# Editing an antibody Fv against CAAX protease

Target, CAAX protease: MSDAFADVAKMKKIKEDIKNHEGQLVELTLENGRKREKNKIGRLIEVYSSLFIVEYKDEATVPGEIENTYVESYTYSDILTEKTLIHYFD

Starting Fv, numbered sequentially along each chain: VH: QVQLVQSGAEVKKPGSSVKVSCKASGYTFDNNLIHWVRQAPGQGLEWMGEILLKDGATDYNQRFKGRVTITADESTSTAYMELSSLRSEDTAVYYCARMNVSKGITMDIWGQGTLVTVSS VL: DIVMTQTPLSLSVTPGQPASISCRSSQSLQNVRGKSRLHWYLQKPGQSPQLLIYEASNRFSGVPDRFSGSGSGTDFTLKISRVEAEDVGVYYCMQSRRSPFTFGQGTKLEIK

Computed backbone of the complex, before any changes:
């Protein structure tokens, strides 16, 4: 019971922090079972009530092509449970 | 082949509730948002809310907060919308639609619609 | 809430002629990538809405190239270069920039 109330408060803060950083660079680290991916730095481009989206850039691999971009979506529960770690650069 | 298949038409009395289902097939259920949109006869489209199927997170249009509940069953790839305290003004076709999160394309696939008629 | 205003609310068009529909939002729909979160749908008689254009100007898969979208920020236009009989129905713009998502009133297209 007390843990459930603490989770609600933590979730509210996570959502507020994400919303307040819309448009800014954030650092995300995915803890994926047996291995932890290296941190990735991307721009927080969309904030929805249920998820947020970060845009990342890959280096162009073919001369003359524009820089490739890709997006990844993240759930707030993955932040709450620390499956995904987020850091802000402010 | 990606589809959203909704439950059949319903006739309800004022004051009762209705629960409409929306079953997804032909794609992975996770990382998709399911939206609910209604259309009263001869009227435009009105967004009611959404659910993220992966973890059940919801958002509601405040016009319906308190009367609408959106849920999901990941094991059956099905989302549900329940509207309570029905009034004649709730007579409408209710649609589900998905957002393709990986491509950033909102409501690219729609269910066939479910007519809910509220009459005494 | 972001208000979406469509004009005209109805159109009657001779087959083969162009059609143009305007959509204006009460707030900018541009995201941090510079993309406008404005989408166009067609609802043919008796059918569910279907996506035509996403992010103001991108034609959805399978949509004929006579459909095009333009605009940014708060002012958007859907154009049909040569209207065909299968294009009849109600056209809606919709914004996905801010919750709650909102639709324009719709524009009914008829053939004359």
């Amino acid at each position: 019971m007390s843990d459930a109330f603490a989770d609600v408060a933590k979730m509210k803060k996570i959502k507020e922090d994400i919303k307040n950083h819309e448009g800014q660079l954030v650092e995300l680290t995915l803890e994926n079972g047996r291995k932890r991916e290296k941190n990735k730095i991307g721009r927080l481009i969309e904030v929805y009530s249920s998820l947020f989206i970060v845009e990342y850039k890959d280096e162009a691999t073919v001369p003359g092509e524009i820089e490739n971009t890709y997006v990844e979506s993240y759930t707030y529960s993955d932040i709450l449970t620390e499956k995904t770690l987020i850091h802000y650069f402010d | 082949q990606v589809q959203l298949v909704q439950s059949g038409a319903e006739v309800k009395k004022p004051g009762s509730s209705v629960k409409v289902s929306c079953k997804a097939s032909g794609y992975t259920f996770d990382n998709n948002l399911i939206h609910w949109v209604r259309q009263a006869p001869g009227q435009g489209l009105e967004w009611m809310g959404e659910i993220l199927l992966k973890d059940g997170a919801t958002d509601y249009n405040q016009r319906f907060k308190g009367r609408v509940t959106i849920t999901a069953d990941e094991s059956t790839s099905t989302a549900y919308m329940e509207l309570s305290s029905l009034r004649s003004e709730d007579t409408a076709v209710y649609y589900c639609a998905r957002m393709n999160v990986s491509k950033g394309i909102t409501m690219d696939i729609w269910g066939q619609g479910t007519l809910v008629t509220v009459s005494s | 809430d972001i208000v979406m205003t469509q004009t005209p609310l109805s159109l009657s068009v001779t087959p083969g002629q162009p059609a143009s529909i305007s959509c204006r939002s009460s707030q900018s729909l541009q995201n941090v990538r510079g993309k406008s979160r404005l989408h166009w749908y067609l609802q043919k008689p008796g059918q569910s809405p279907q996506l035509l254009i996403y992010e103001a100007s991108n034609r959805f898969s399978g949509v004929p190239d006579r459909f095009s979208g333009s605009g940014s920020g708060t002012d958007f236009t859907l154009k049909i270069s040569r209207v065909e009989a299968e294009d009849v129905g109600v056209y809606y713009c919709m914004q996905s920039r801010r919750s709650p998502f909102t639709f324009g009133q719709g524009t009914k297209l008829e053939i004359k």

Every structure and every effect on binding here is a computational prediction, not a measurement.

## Step 1: VH E50A/D59N

The VH E50A/D59N variant is predicted to be a weaker binder than the starting design, which remains the current lead. Both edits remove negative charge from CDR-H2, but neither design docks convincingly enough for contacts to explain the loss.

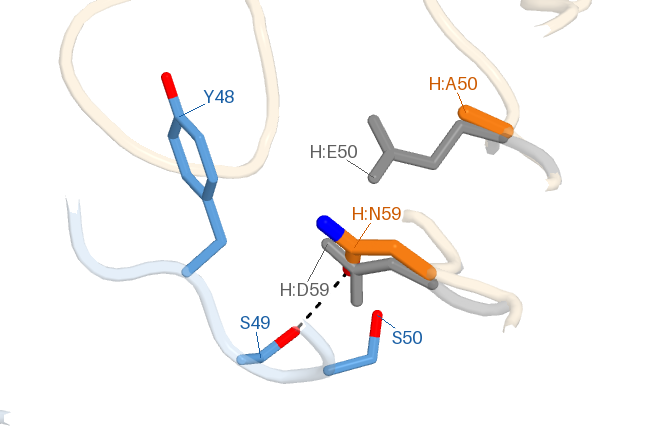
VH E50A/D59N near target Tyr48, Ser49 and Ser50, with the old binder overlaid on the new pose, old side chains gray, new ones orange and target residues blue. The close-ups each come from a single predicted structure, whose polar contacts are dashed; the text counts only contacts that most of the models share.

## Step 2: VH E50K/K54A

The VH E50K/K54A mutant is expected to bind less avidly than the current lead. One CDR-H2 charge is reversed and another removed. The binding mode stays unresolved, and both edits are dropped.

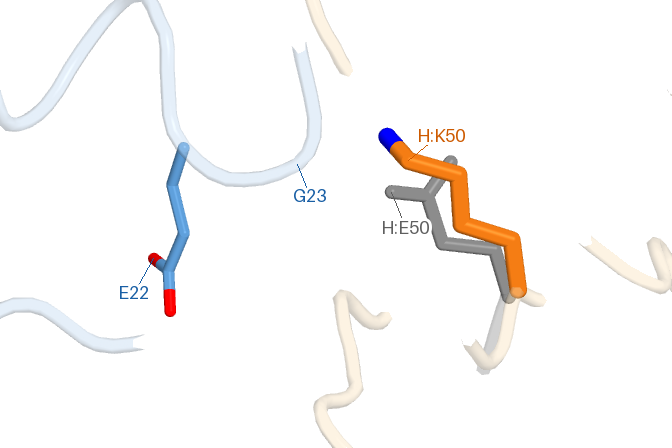
VH E50K near target Glu22 and Gly23, with the old binder overlaid on the new pose.

## Step 3: VH D55Q and VL V32L

Between the current lead and the VH D55Q/VL V32L variant, the better predicted binder is the lead. CDR-H2 loses an acid and CDR-L1 gains hydrophobic bulk, but without a reliable complex the cause is unclear.

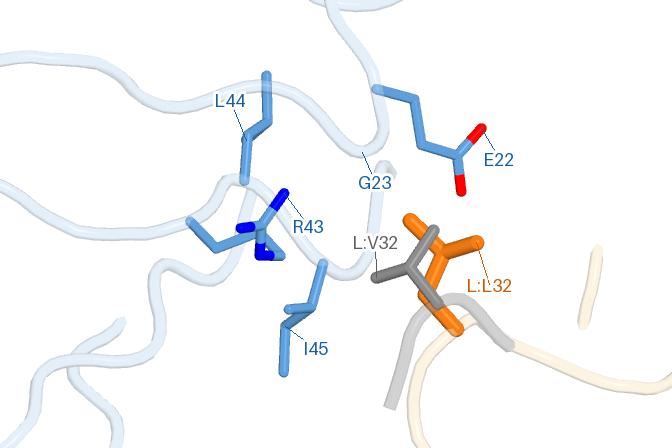
VL V32L beside target Glu22, Gly23, Arg43 and Ile45.

## Step 4: VH V101T and VL R97N

The computed change in binding for VH V101T/VL R97N is a decrease, so the current lead stands. A hydroxyl replaces a methyl in CDR-H3, and CDR-L3 loses a positive charge. Again there are no trustworthy contacts to compare.

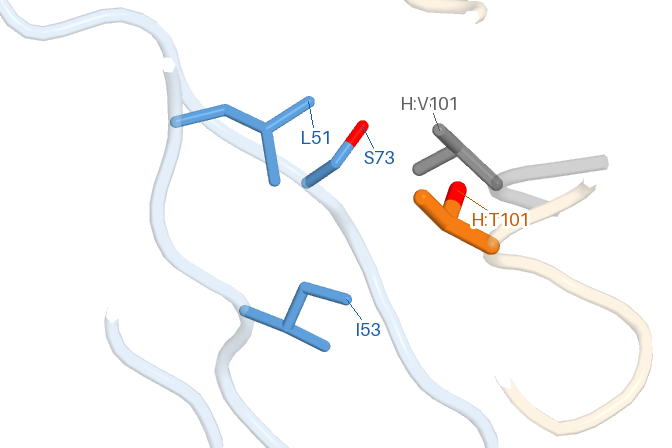
VH V101T beside target Leu51, Ile53 and Ser73.

## Step 5: VL K35R/S96F/S99E

The VL K35R/S96F/S99E variant is modelled as a stronger binder than the current lead and replaces it.

The Fv now settles into a defined pose. In CDR-L1, VL Arg35 forms a salt bridge with target Glu55. In CDR-L3, the backbone of VL Phe96 hydrogen-bonds to target Tyr48, while VL Glu99 rests against that tyrosine and hydrogen-bonds to both the backbone and side chain of target Ser49. These directional contacts plausibly fix the orientation, though no single edit can take the credit.

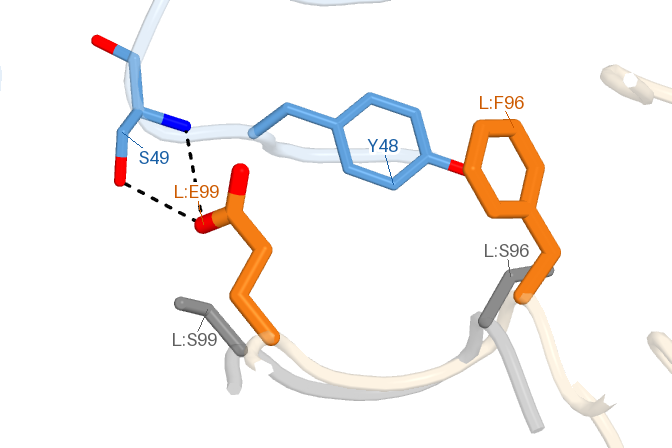
VL S96F/S99E with target Tyr48 and Ser49.

## Step 6: VL R35G/E99G

The VL R35G/E99G mutant is expected to bind far less avidly than the current lead and is set aside. The glycines remove the side chains that reach target Glu55, Tyr48 and Ser49, and the pose becomes uncertain again. Lost anchoring at either site, or added loop flexibility, could be responsible.

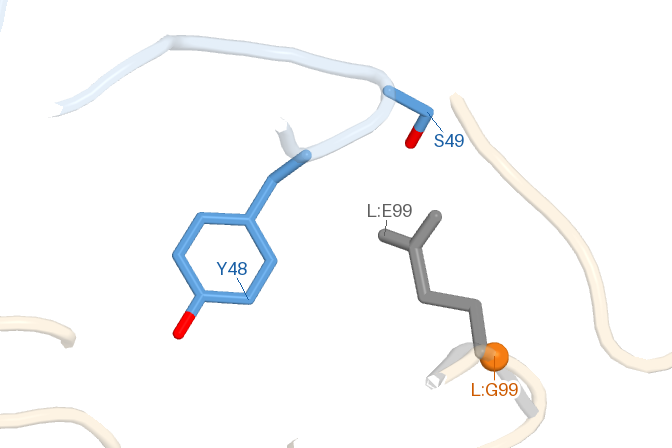
VL E99G with target Tyr48 and Ser49.

## Step 7: VH I105M and VL R33V

Of the current lead and the VH I105M/VL R33V variant, the better predicted binder is the variant, so both edits carry forward.

In CDR-L1, VL Arg33 pairs with target Glu55 and touches Ile45, but also lies against the like-charged target Arg43. Valine keeps only the Ile45 contact, which may relieve repulsion. In CDR-H3, VH Met105 retains isoleucine's packing against target Tyr48 and Ile53 but leaves Glu46.

Elsewhere, VH Val101 meets target Ser73 and VL Arg35 hydrogen-bonds to target Thr69, while VH Asp59 loses its hydrogen bond to target Ser49. The two edits' contributions cannot be separated.

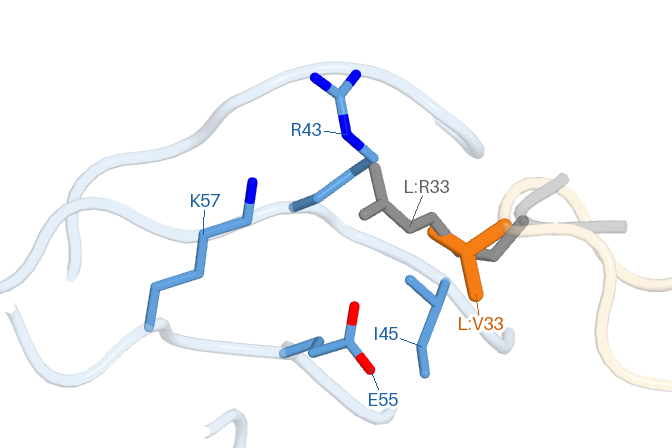
VL R33V among target Arg43, Ile45, Glu55 and Lys57.

## Step 8: VL R37L

For VL R37L, computed binding increases, and this variant becomes the current lead.

Leucine keeps this CDR-L1 position against target Glu46 but gives up arginine's salt bridge. VL Arg97 loses its own bridge to that glutamate too. The contacts alone do not explain the gain, although a partly buried arginine may cost more in lost hydration than its ion pair repays.

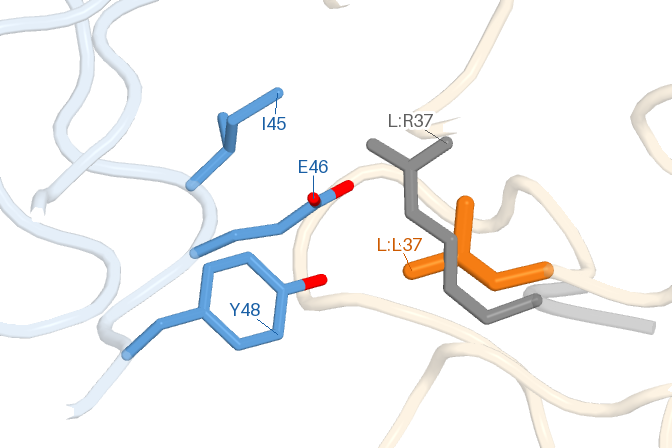
VL R37L beside target Ile45, Glu46 and Tyr48.

## Step 9: VH D59S and VL N31R

The VH D59S/VL N31R variant is predicted to be a much weaker binder than the current lead.

In the lead's model, VH Asp59 of CDR-H2 again hydrogen-bonds to target Ser49, which the shorter serine only grazes. In CDR-L1, VL Asn31 packs against and hydrogen-bonds to target Glu46, whereas arginine makes a salt bridge there.

VH Ala57 gains contact with target Ser50, but VH Asn31 loses its hydrogen bond to target Ser73, VL Arg35 its bridge to target Glu55, and VL Glu99 its packing against target Tyr48. Such scattered losses suggest that the pair shifts the whole interface.

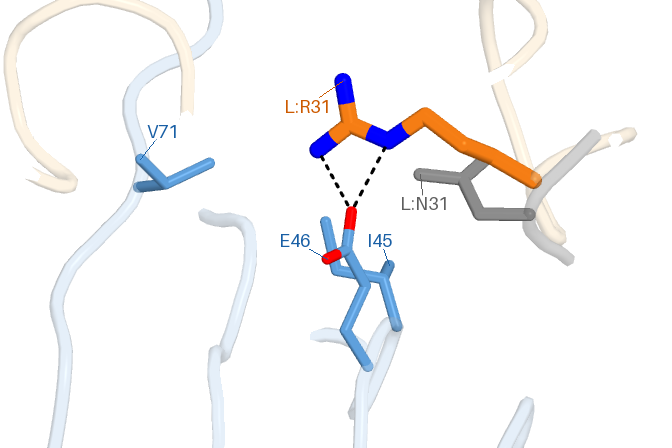
VL N31R near target Ile45, Glu46 and Val71.

## Step 10: VH D59S and VL N31Y/V32Y

The mutant combining VH D59S with VL N31Y/V32Y is expected to bind far less avidly than the current lead.

In the lead, VL Asn31 engages target Glu46, VL Val32 nestles against target Gly23 and Ile45, and VH Asp59 holds target Ser49. The mutant has no dependable pose. Adjacent tyrosines may be too bulky, but VH D59S, shared with step 9, could contribute to both losses.

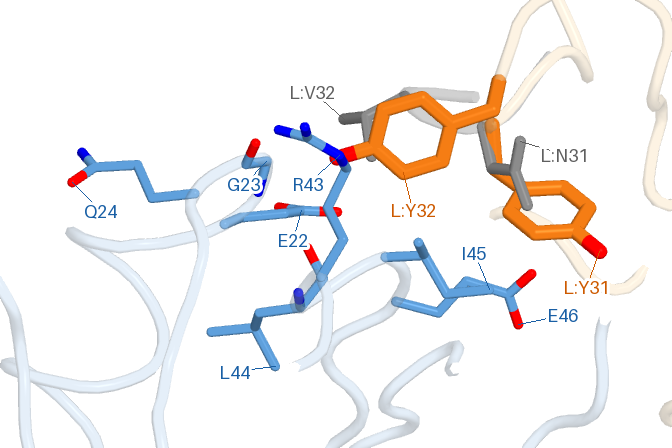
VL N31Y/V32Y overlaid on the earlier design's pose, near target Gly23, Ile45 and Glu46.

## Step 11: VH M107A

Between the current lead and the VH M107A variant, neither is clearly the better predicted binder, so the lead stays. Neither methionine nor alanine at this CDR-H3 position consistently reaches the target, which probably explains the tolerance.

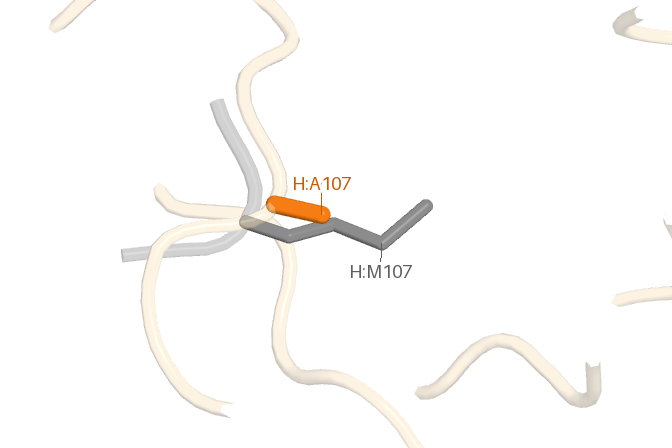
VH M107A, with no target residue close enough to draw.

## Step 12: VL V33D

The computed effect of VL V33D is a large drop in binding from the current lead.

Valine's hydrophobic contact with target Ile45 gives way to a carboxylate near target Glu55. VL Arg35 gains a bridge to target Glu46, while VL Asn31 stops packing there. Together with step 7, this suggests that a site flanked by target Arg43 and Glu55 suits a neutral side chain, since either charge meets a repelling neighbor.

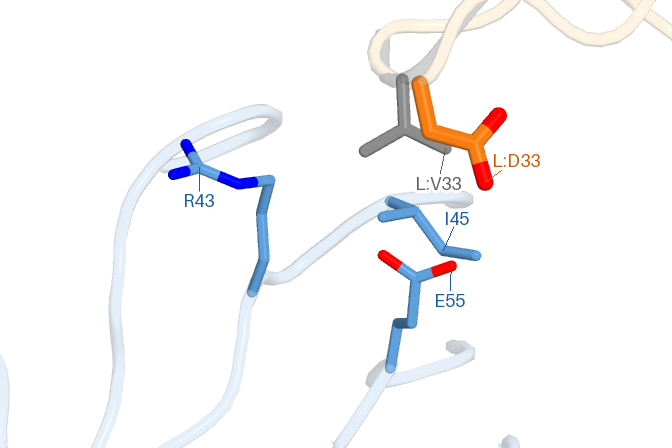
VL V33D among target Arg43, Ile45 and Glu55.

## Step 13: VH L52F

The VH L52F variant is modelled as a weaker binder than the current lead.

Leucine at this CDR-H2 position touches target Thr75, and phenylalanine also reaches target Ser50 and Leu51. VH Lys54 and Asp55 gain packing against target Thr75, as does VH Ala57 against target Ser50. The added contacts do not explain the loss; perhaps the rigid ring fits only with strain.

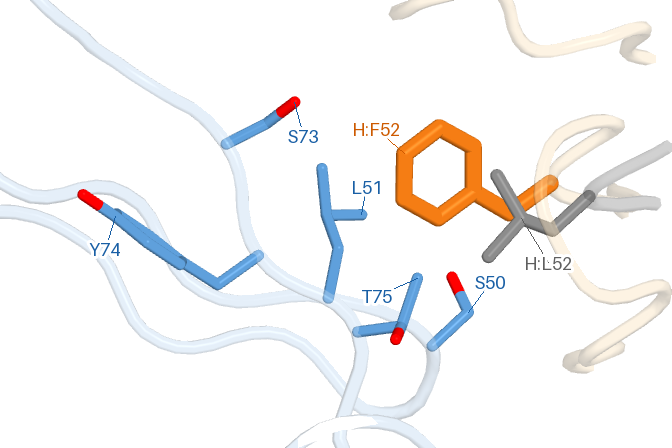
VH L52F beside target Ser50, Leu51 and Thr75.

## Step 14: VH A57T/D59N

The VH A57T/D59N mutant is expected to bind more avidly than the current lead and takes its place.

In CDR-H2, VH Thr57 only brushes target Ser50, as alanine does. VH Asn59 stays against target Ser49 without aspartate's hydrogen bond, and VL Glu99 loses its packing against target Tyr48. None of this accounts for the gain. VH D59N also appears in step 1, with the opposite result, but neither step isolates it.

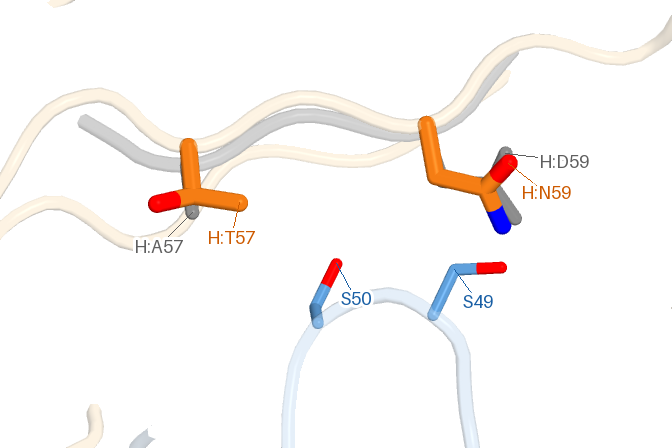
VH A57T/D59N beside target Ser49 and Ser50.

## Step 15: VH D55R/T58I

Of the current lead and the VH D55R/T58I variant, the lead is by far the better predicted binder.

In CDR-H2, VH Asp55 hydrogen-bonds to target Ser77. Arginine instead pairs with target Asp78 and approaches the positive target Lys83, while VH Lys54 loses its own bridge to Asp78. The swap may therefore add repulsion with no net gain in pairing.

VH Ile58 also loses threonine's glancing contact with target Ser50, so either edit could matter. Farther away, packing is lost between VH Val101 and target Ile53, and between VL Asn31 and target Glu46.

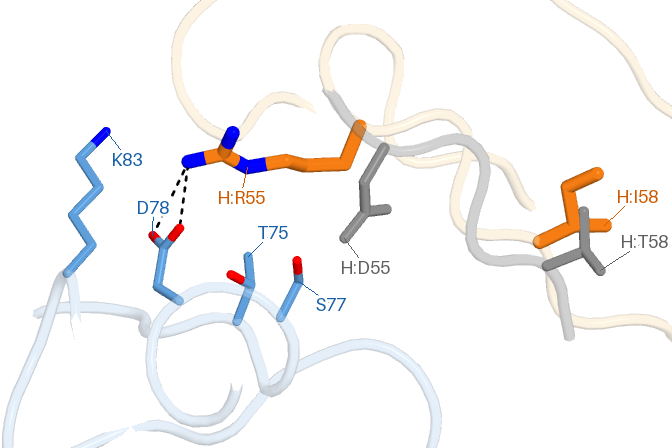
VH D55R/T58I with target Thr75, Ser77, Asp78 and Lys83.

## Step 16: VL E99T

For VL E99T, computed binding falls sharply, and the current lead is kept.

Glutamate in CDR-L3 hydrogen-bonds to the backbone and side chain of target Ser49, while threonine, presumably too short, makes no lasting contact. VH Asn59 trades packing for a hydrogen bond to that serine, apparently without compensating, and VL Asn31 loses packing against target Glu46.

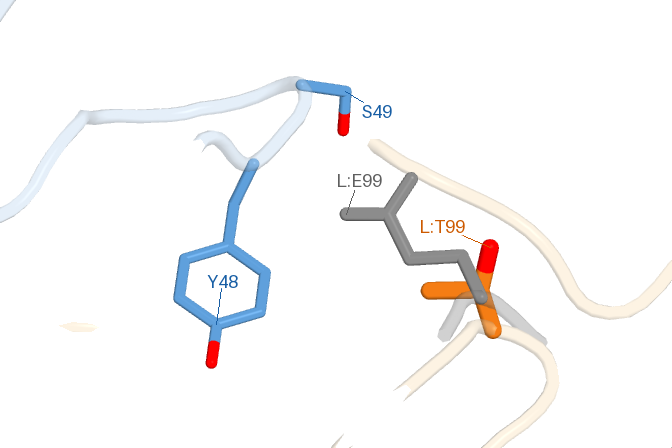
VL E99T with target Tyr48 and Ser49.

## The resulting design

The best design comes from step 14 and carries VH A57T/D59N/I105M and VL R33V/K35R/R37L/S96F/S99E. It is predicted to bind far better than the start, with a confidently modelled interface.

Final Fv: VH: QVQLVQSGAEVKKPGSSVKVSCKASGYTFDNNLIHWVRQAPGQGLEWMGEILLKDGTTNYNQRFKGRVTITADESTSTAYMELSSLRSEDTAVYYCARMNVSKGMTMDIWGQGTLVTVSS VL: DIVMTQTPLSLSVTPGQPASISCRSSQSLQNVVGRSLLHWYLQKPGQSPQLLIYEASNRFSGVPDRFSGSGSGTDFTLKISRVEAEDVGVYYCMQFRREPFTFGQGTKLEIK

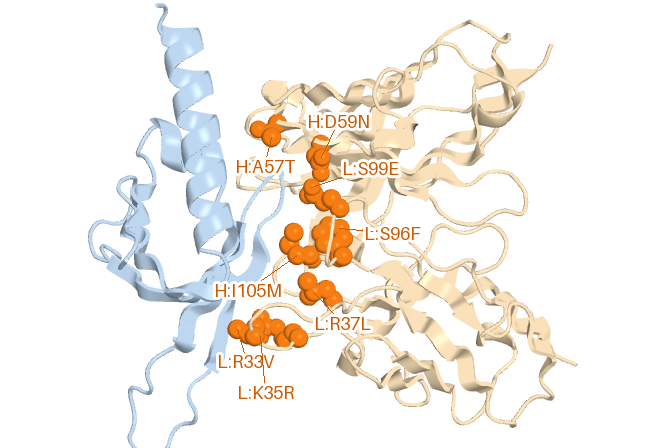
The final complex, with the target pale blue, the binder pale orange and side chains that differ from the start as orange spheres.

## What this target wants

The predictions favor a hydrophobic center surrounded by well-placed polar groups. Target Tyr48, Leu51 and Ile53 are covered by VH Leu33, Val101 and Met105 and by VL Phe96 and Phe101. Nearby, they favor small nonpolar side chains at VL 32 and 33 against target Ile45, and leucine over arginine at VL 37.

The best-supported polar anchor is VL Glu99, a long hydrogen-bond acceptor reaching target Ser49. The favored design also pairs VL Arg35 with target Glu55, VL Arg97 with target Glu22 and VH Lys54 with target Asp78. Short polar residues supply further hydrogen bonds, including VL Asn31 to target Glu46 and VH Asp55 to target Ser77, though these supporting positions are edited only in combination.

The predictions disfavor shortening VL 99, placing charge at VL 33 and putting phenylalanine at VH 52. Less certainly, they disfavor bulk at VL 31 and 32 and arginine at VH 55. An extra salt bridge or more packing does not by itself improve predicted binding, so each gain needs weighing against what it displaces.